# A nanobody against a DUF4315 domain-containing protein

The starting design is a 122-residue nanobody (VHH) that sits against a helical surface of its target, a DUF4315 domain-containing protein from Eubacteriales.

Target: MQRITHRENGAITVTDAAQAAEKLARFEDLCEQLEAQQEQIGAQLAALRAAGKEKTARFRELMGQKLVNASTIGLLKGSGLL

Starting nanobody: QVQLQESGGGLVQAGGSLRLSCAASGTILGLNDSGWYRQAPGKERELVASITSLGDIKYADSVKGRFTISRDNAKNTVYLQMNSLKPEDTAVYYCAVVLPPTRSRPSGKDYWGQGTQVTVSS

Modelled complex:
Amino acid sequence: MQRITHRENGAITVTDAAQAAEKLARFEDLCEQLEAQQEQIGAQLAALRAAGKEKTARFRELMGQKLVNASTIGLLKGSGLL
Amino acid sequence: QVQLQESGGGLVQAGGSLRLSCAASGTILGLNDSGWYRQAPGKERELVASITSLGDIKYADSVKGRFTISRDNAKNTVYLQMNSLKPEDTAVYYCAVVLPPTRSRPSGKDYWGQGTQVTVSS
């Protein structure tokens, strides 16, 4: 990971403020996309359950993807980044 | 920024196989829609295969049963396995990624690779 923030005597500085803002904006976009994907997966799982398709490979794949995303979101929230 | 690097093109005899790869950086393919397009000389660019962020796949009728799109989210790479190649498959193949709208980018954005040449000899 390339470091763009620096700590000195308890203060945090950045070398390039525009670069830092761009990186933060990309991080926030990623988090929005991740949460949106979780909603989409939830809707698709509900539809598959209603159609009696819970024992399909597609259902398992979506459950797995939802679990991975939930773990990522949980890490970010537990770290205070979300 | 988003960058897409295609590889795996080349010259192959009819009936042969090729596997195209598109490695992405600056975006996560598992959160976005992506796919493969092709353009033969003097023709319009056409969709070959697409895969949504949730894994839903579509193929052009002309390639169904012969081509397979897949995505490896750990490698951030989308693939096109091309089997039973025909001279009519000769084209430049492009990888594309569609970024959905966000609060900072309300219109969304499409990104394209440079293209890789596929030539199928008879």

Numbering is sequential along each chain, rather than by an antibody scheme. CDR1 lies along target residues R26 to Q37, CDR2 reaches from Q37 to Q65, and CDR3 meets the acidic D29 and E32. All structures and outcomes here come from computer predictions scored at the interface, not from measurements.

Each design mutates the template, meaning the best nanobody so far, and is compared with it. Mutated positions always belong to the nanobody.

## The three loops against the helices

Problem: L31 in CDR1 rests against target Q33, L34 and Q37. What does L31I do?

Solution: The design is inferior by the score, and no reliable pose emerges. Isoleucine branches closer to the backbone, which may spoil the fit.

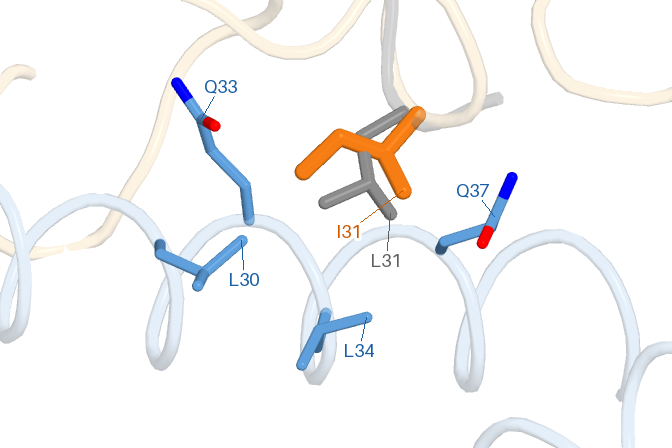
L31I beside target L30, Q33, L34 and Q37, with the old side chain gray, the new one orange and target residues blue. Each close-up shows one of several predicted models, with close polar atoms joined by dashes; the discussion ignores those that don't recur across predictions.

Problem: S104 in CDR3 hydrogen-bonds to target D29. How does S104T fare?

Solution: The score is essentially unchanged. Threonine keeps a hydroxyl group and the bond to D29.

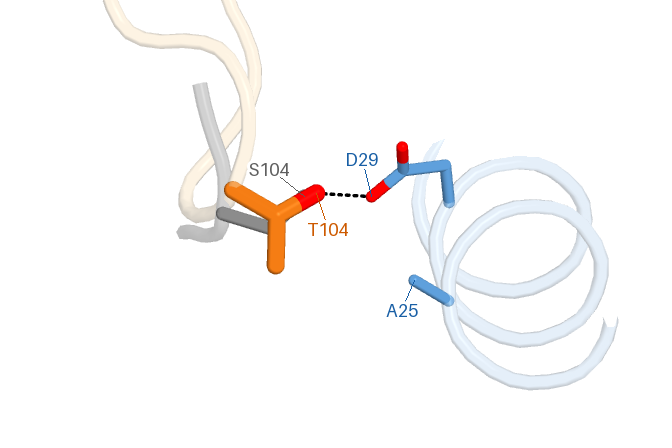
S104T near target A25 and D29.

Problem: P100 in CDR3 only grazes target Q33. What follows from P100T?

Solution: This design is superior by the score and becomes the template. T100 also just grazes Q33, and nanobody G26 loses its backbone hydrogen bond to target R26. The contacts do not explain the gain, though removing proline may let the loop relax.

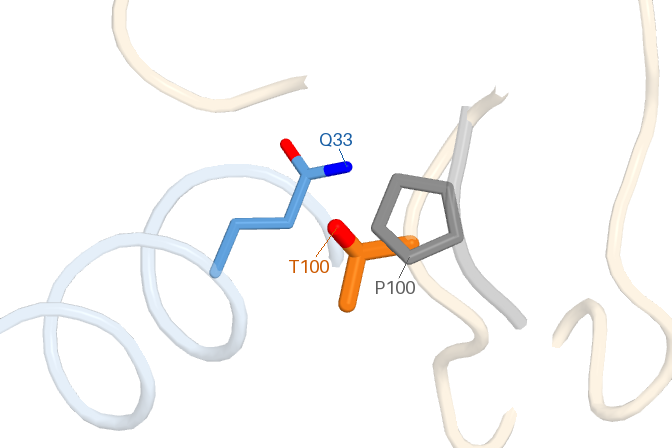
P100T near target Q33.

Problem: L54 in CDR2 nestles among target Q37, Q40, I41 and Q44, its backbone hydrogen-bonded to R58. What happens with L54F?

Solution: By the score it is far inferior, with no dependable pose. A rigid aromatic ring probably fits this site poorly.

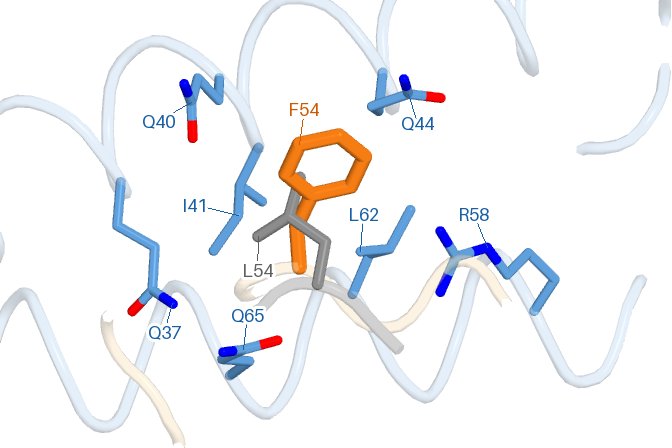
L54F among target Q37, Q40, I41, Q44, R58, L62 and Q65.

Problem: L31G removes the side chain lying against target Q33, L34 and Q37. What is the effect?

Solution: The result is far inferior, and the model finds no convincing pose. Together with L31I, this suggests that both the bulk and the shape of leucine matter.

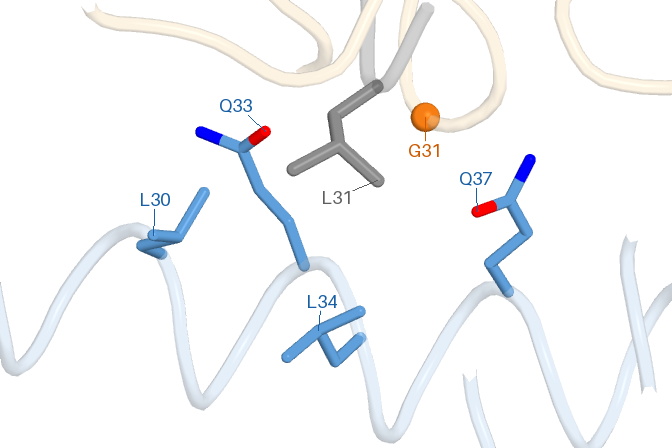
L31G beside target L30, Q33, L34 and Q37.

Problem: T102 in CDR3 hydrogen-bonds to target D29 and lies against D29 and E32. How does T102S compare?

Solution: It is inferior by the score. Serine keeps the hydrogen bond but loses the packing, so threonine's methyl group seems to contribute.

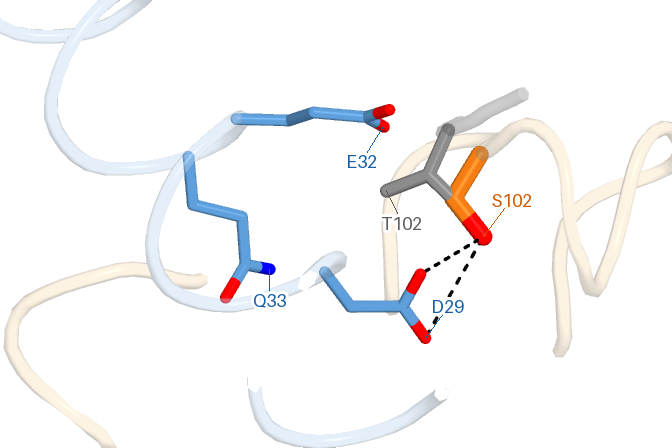
T102S near target D29, E32 and Q33.

Problem: In CDR1, G26 brushes target R26 and the G30 backbone hydrogen-bonds to Q37, while L99 in CDR3 has no lasting target contact. What do G26Y, G30K and L99R do together?

Solution: The score rates this design superior, and all three mutations enter the template. Y26 lies against target R26, K30 keeps the backbone bond and adds hydrogen bonds to Q37 and N69, and R99 grazes Q33. Nanobody R105 also regains its salt bridge to D29. Side chains replacing glycines plausibly enlarge the interface, but no single mutation can be credited.

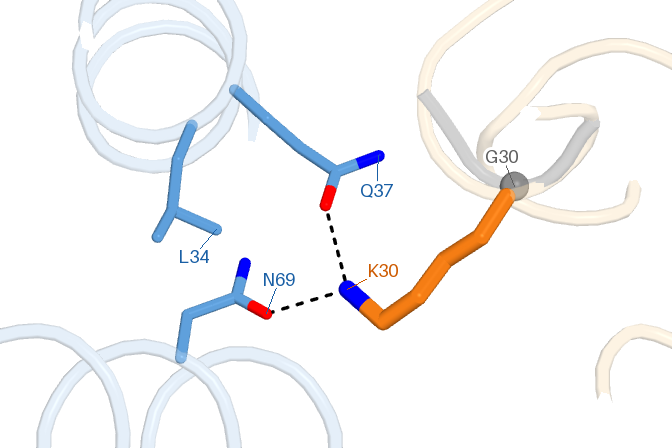
G30K near target L34, Q37 and N69.

## CDR3 and its neighbors

Problem: S53 in CDR2 lightly touches target Q37, Q40 and Q65. In CDR3, S104 now hydrogen-bonds to E32 through backbone and side chain, and R105 pairs with D29. How do S53R, S104T and R105K fare?

Solution: The combination is inferior. R53 hydrogen-bonds to Q40 and K105 keeps the salt bridge, while T104 packs against E32 and bonds to it, but no longer through its backbone. That loss may matter, although the three effects cannot be separated.

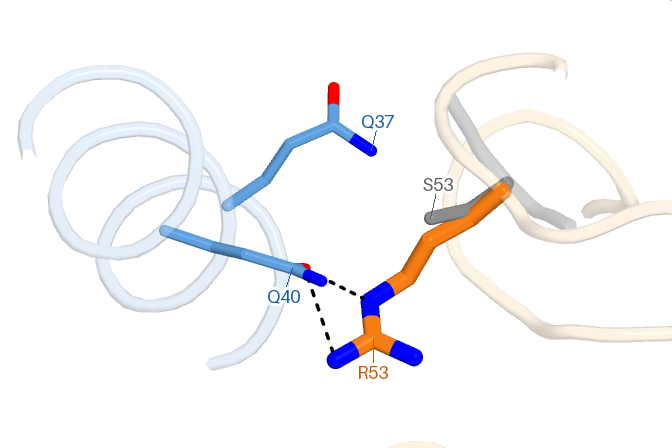
S53R near target Q37 and Q40.

Problem: R105 forms a salt bridge with target D29. What does R105L do?

Solution: The design scores level with the template, which is kept. L105 hardly reaches D29, so the bridge appears dispensable, perhaps because water competes for such charges.

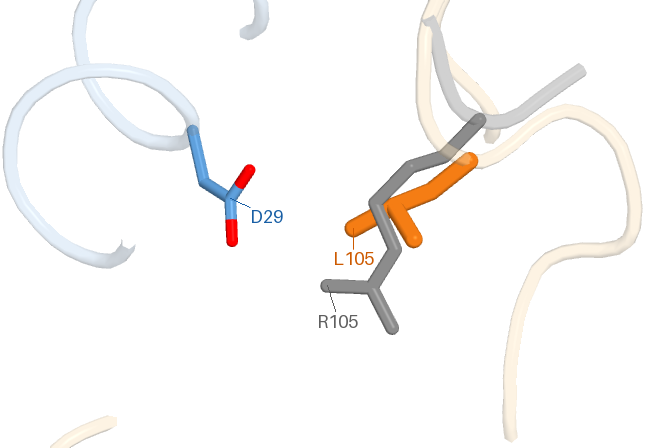
R105L near target D29.

Problem: V98 in CDR3 makes no consistent target contact. What comes of V98I?

Solution: The score hardly moves. I98 also stays clear of the target, and nanobody L54 loses its packing against Q44 at no evident cost.

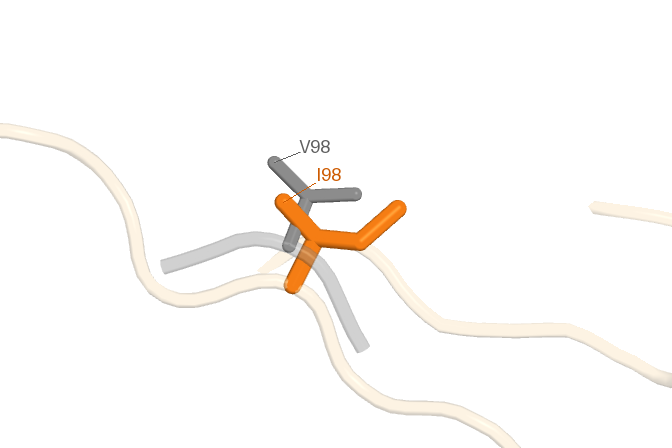
V98I, with no target residue close enough to draw.

## CDR1 and CDR2

Problem: L29 in CDR1 has no regular contact with the target. How does L29I compare?

Solution: The two are about equal. I29 makes no steady contact either, so this swap probably leaves the interface undisturbed.

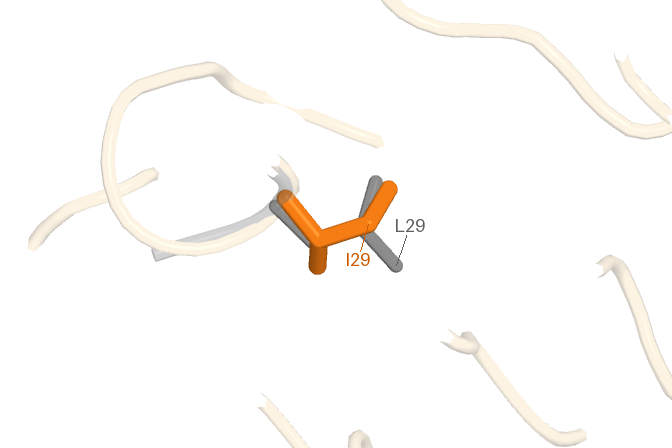
L29I, with no target residue close enough to draw.

Problem: L54 now fits against target Q37, Q40, I41, Q44 and L62, with backbone hydrogen bonds to R58 and Q65. What does L54W do?

Solution: It is far inferior by the score. W54 loses the packing with Q37 and I41 and the bond to R58, although nanobody S53 gains hydrogen bonds to Q37. The large ring likely cannot settle where leucine does.

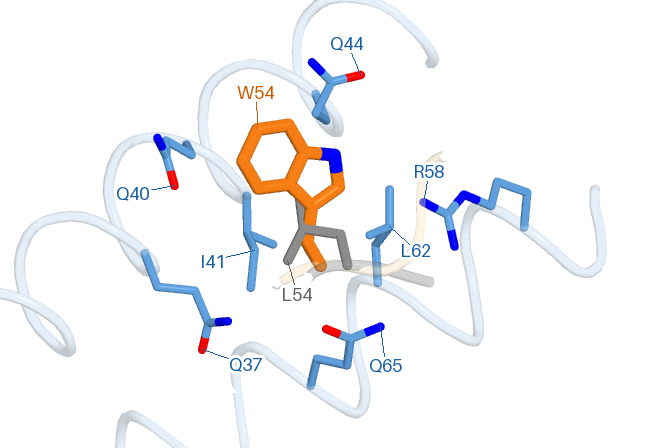
L54W among target Q37, Q40, I41, Q44, R58, L62 and Q65.

Problem: I28 in CDR1 now only skims target L30. What follows from I28N?

Solution: Superior by the score, this design becomes the template. N28 has no stable target contact, so contacts do not account for the gain. A polar residue may simply suit this loop position better.

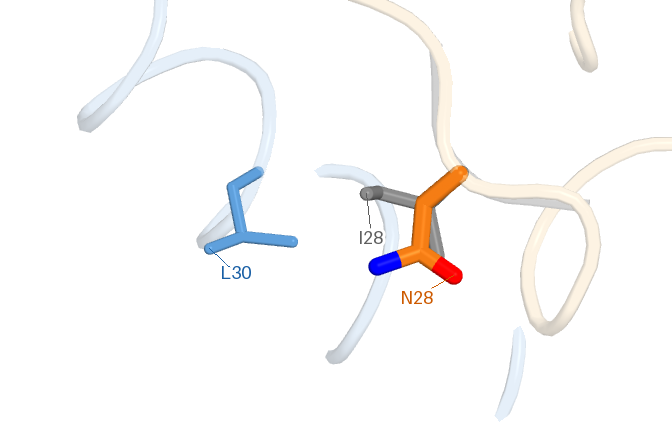
I28N near target L30.

Problem: L54E places a carboxylate at the position that touches target Q37, Q40, I41, Q44, R58, L62 and Q65. How does it fare?

Solution: The score marks it far inferior, and no trustworthy pose results. Although R58 is near, burying a charge beside I41 and L62 is probably costly.

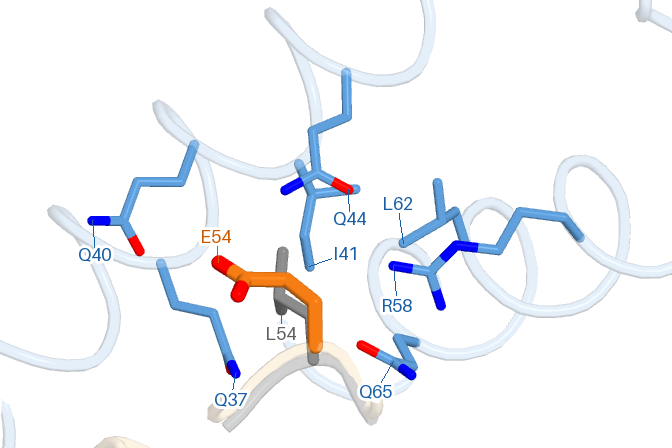
L54E among target Q37, Q40, I41, Q44, R58, L62 and Q65.

## The acidic patch and the glutamine-rich face

Problem: T102 now hydrogen-bonds to target E32 and rests against E32 and Q33. What does T102P do?

Solution: This design is far inferior. P102 has no steady hold on the target, and the nanobody also loses the S104 bonds to E32 and the R105 bridge to D29. Proline lacks a hydroxyl and restricts the backbone, so it likely displaces the loop.

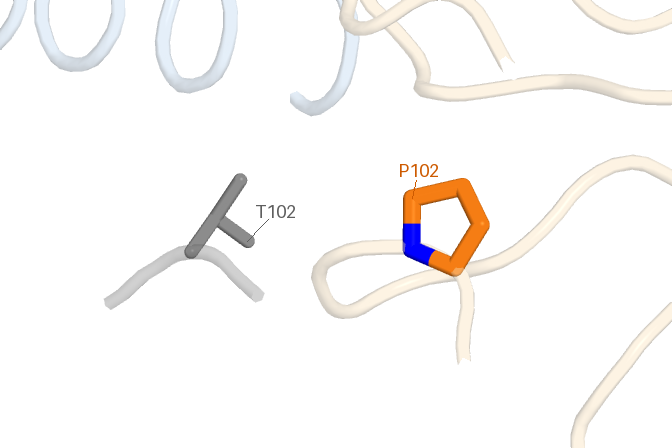
T102P, with the old binder laid onto the new pose and no target residue close enough to draw.

Problem: L54 sits beside target I41 and L62, P101 in CDR3 grazes A36, and S104 bonds to E32. What happens with L54Y, P101R and S104P?

Solution: The trio is far inferior by the score and yields no credible pose. Tyrosine is a suspect, given the other aromatics at 54, but P104 also removes two hydrogen-bond donors, and no mutation is isolated.

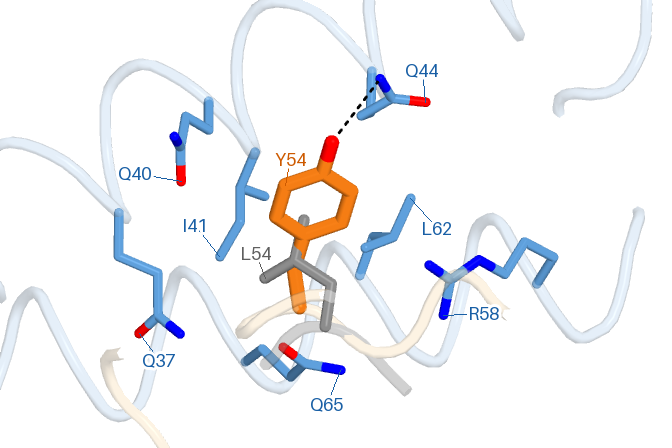
L54Y among target Q37, Q40, I41, Q44, R58, L62 and Q65.

Problem: K30 bonds to target Q37 and N69, L54 packs beside I41 and L62, and D56 in CDR2 forms a salt bridge with R58. How do K30I, L54I and D56G compare?

Solution: Together they are far inferior. I30 keeps only the backbone bond to Q37, I54 keeps its packing but loses the bond to Q65, and G56 gives up the bridge. Nanobody Y26 stops packing against target R26, while S53 gains a bond to Q37. The combined polar losses may explain the drop.

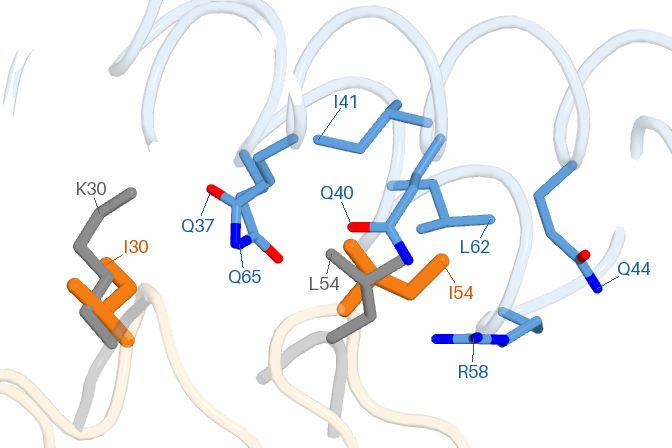
L54I and K30I, with target Q37, Q40, I41, Q44, R58, L62 and Q65.

Problem: L31 touches target Q33, L34 and Q37, N32 in CDR1 hydrogen-bonds to Q33, and S53 brushes Q37, Q40 and Q65. What do L31I, N32H and S53N do?

Solution: By the score, the design is far inferior. I31 no longer reaches L34, and H32 lies against Q33 without the hydrogen bond. N53 adds bonds to Q37 and Q40, apparently too little to compensate. L31I was already unfavorable alone, but its share here is unknown.

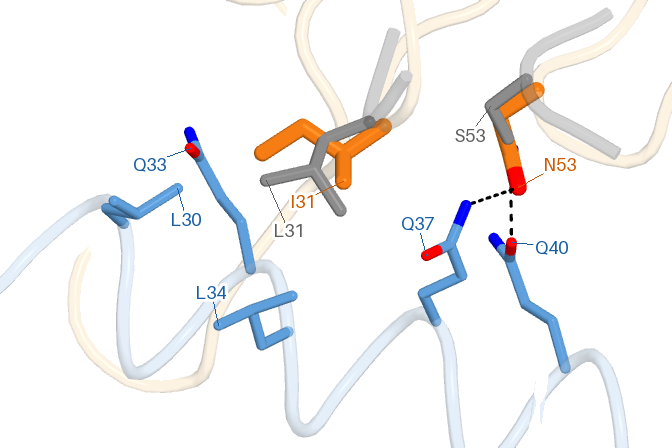
L31I and S53N near target L30, Q33, L34, Q37 and Q40.

## What this target wants

The best design carries G26Y, I28N, G30K, L99R and P100T. It is far superior to the start by the score, and its predicted interface is moderately confident.

Final nanobody: QVQLQESGGGLVQAGGSLRLSCAASYTNLKLNDSGWYRQAPGKERELVASITSLGDIKYADSVKGRFTISRDNAKNTVYLQMNSLKPEDTAVYYCAVVRTPTRSRPSGKDYWGQGTQVTVSS

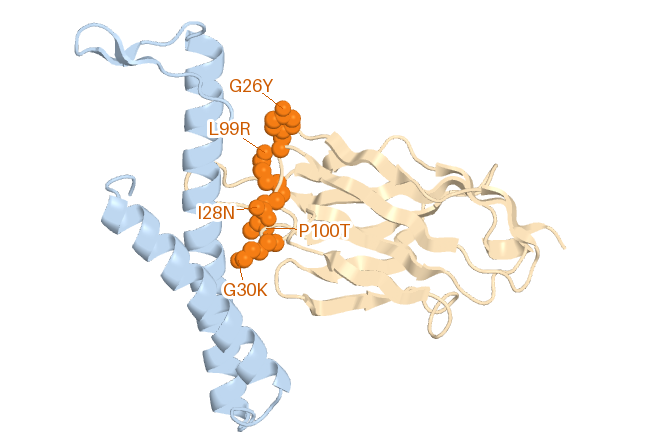
The whole final complex, with the target pale blue, the binder pale orange and side chains that differ from the start as orange spheres.

The predictions favor two leucines as nanobody anchors: L31 against target Q33, L34 and Q37, and L54 among Q37, Q40, I41, Q44 and L62. In CDR3 they favor threonine at 102, which both bonds to and packs against the target's acidic patch.

Around these, the best model has Y26 against target R26, K30 bonded to Q37 and N69, N32 to Q33, D56 to R58, S104 to E32, and R103 to E32 and E35, though their separate contributions are not established. Asparagine at 28 and threonine at 100 are favored despite little or no contact, while 29, 98, 104 and 105 each tolerate a tested substitution.

The predictions argue against shrinking position 31 or branching it near the backbone, putting an aromatic or acidic side chain at 54, using serine or proline at 102, and stripping several polar contacts at once.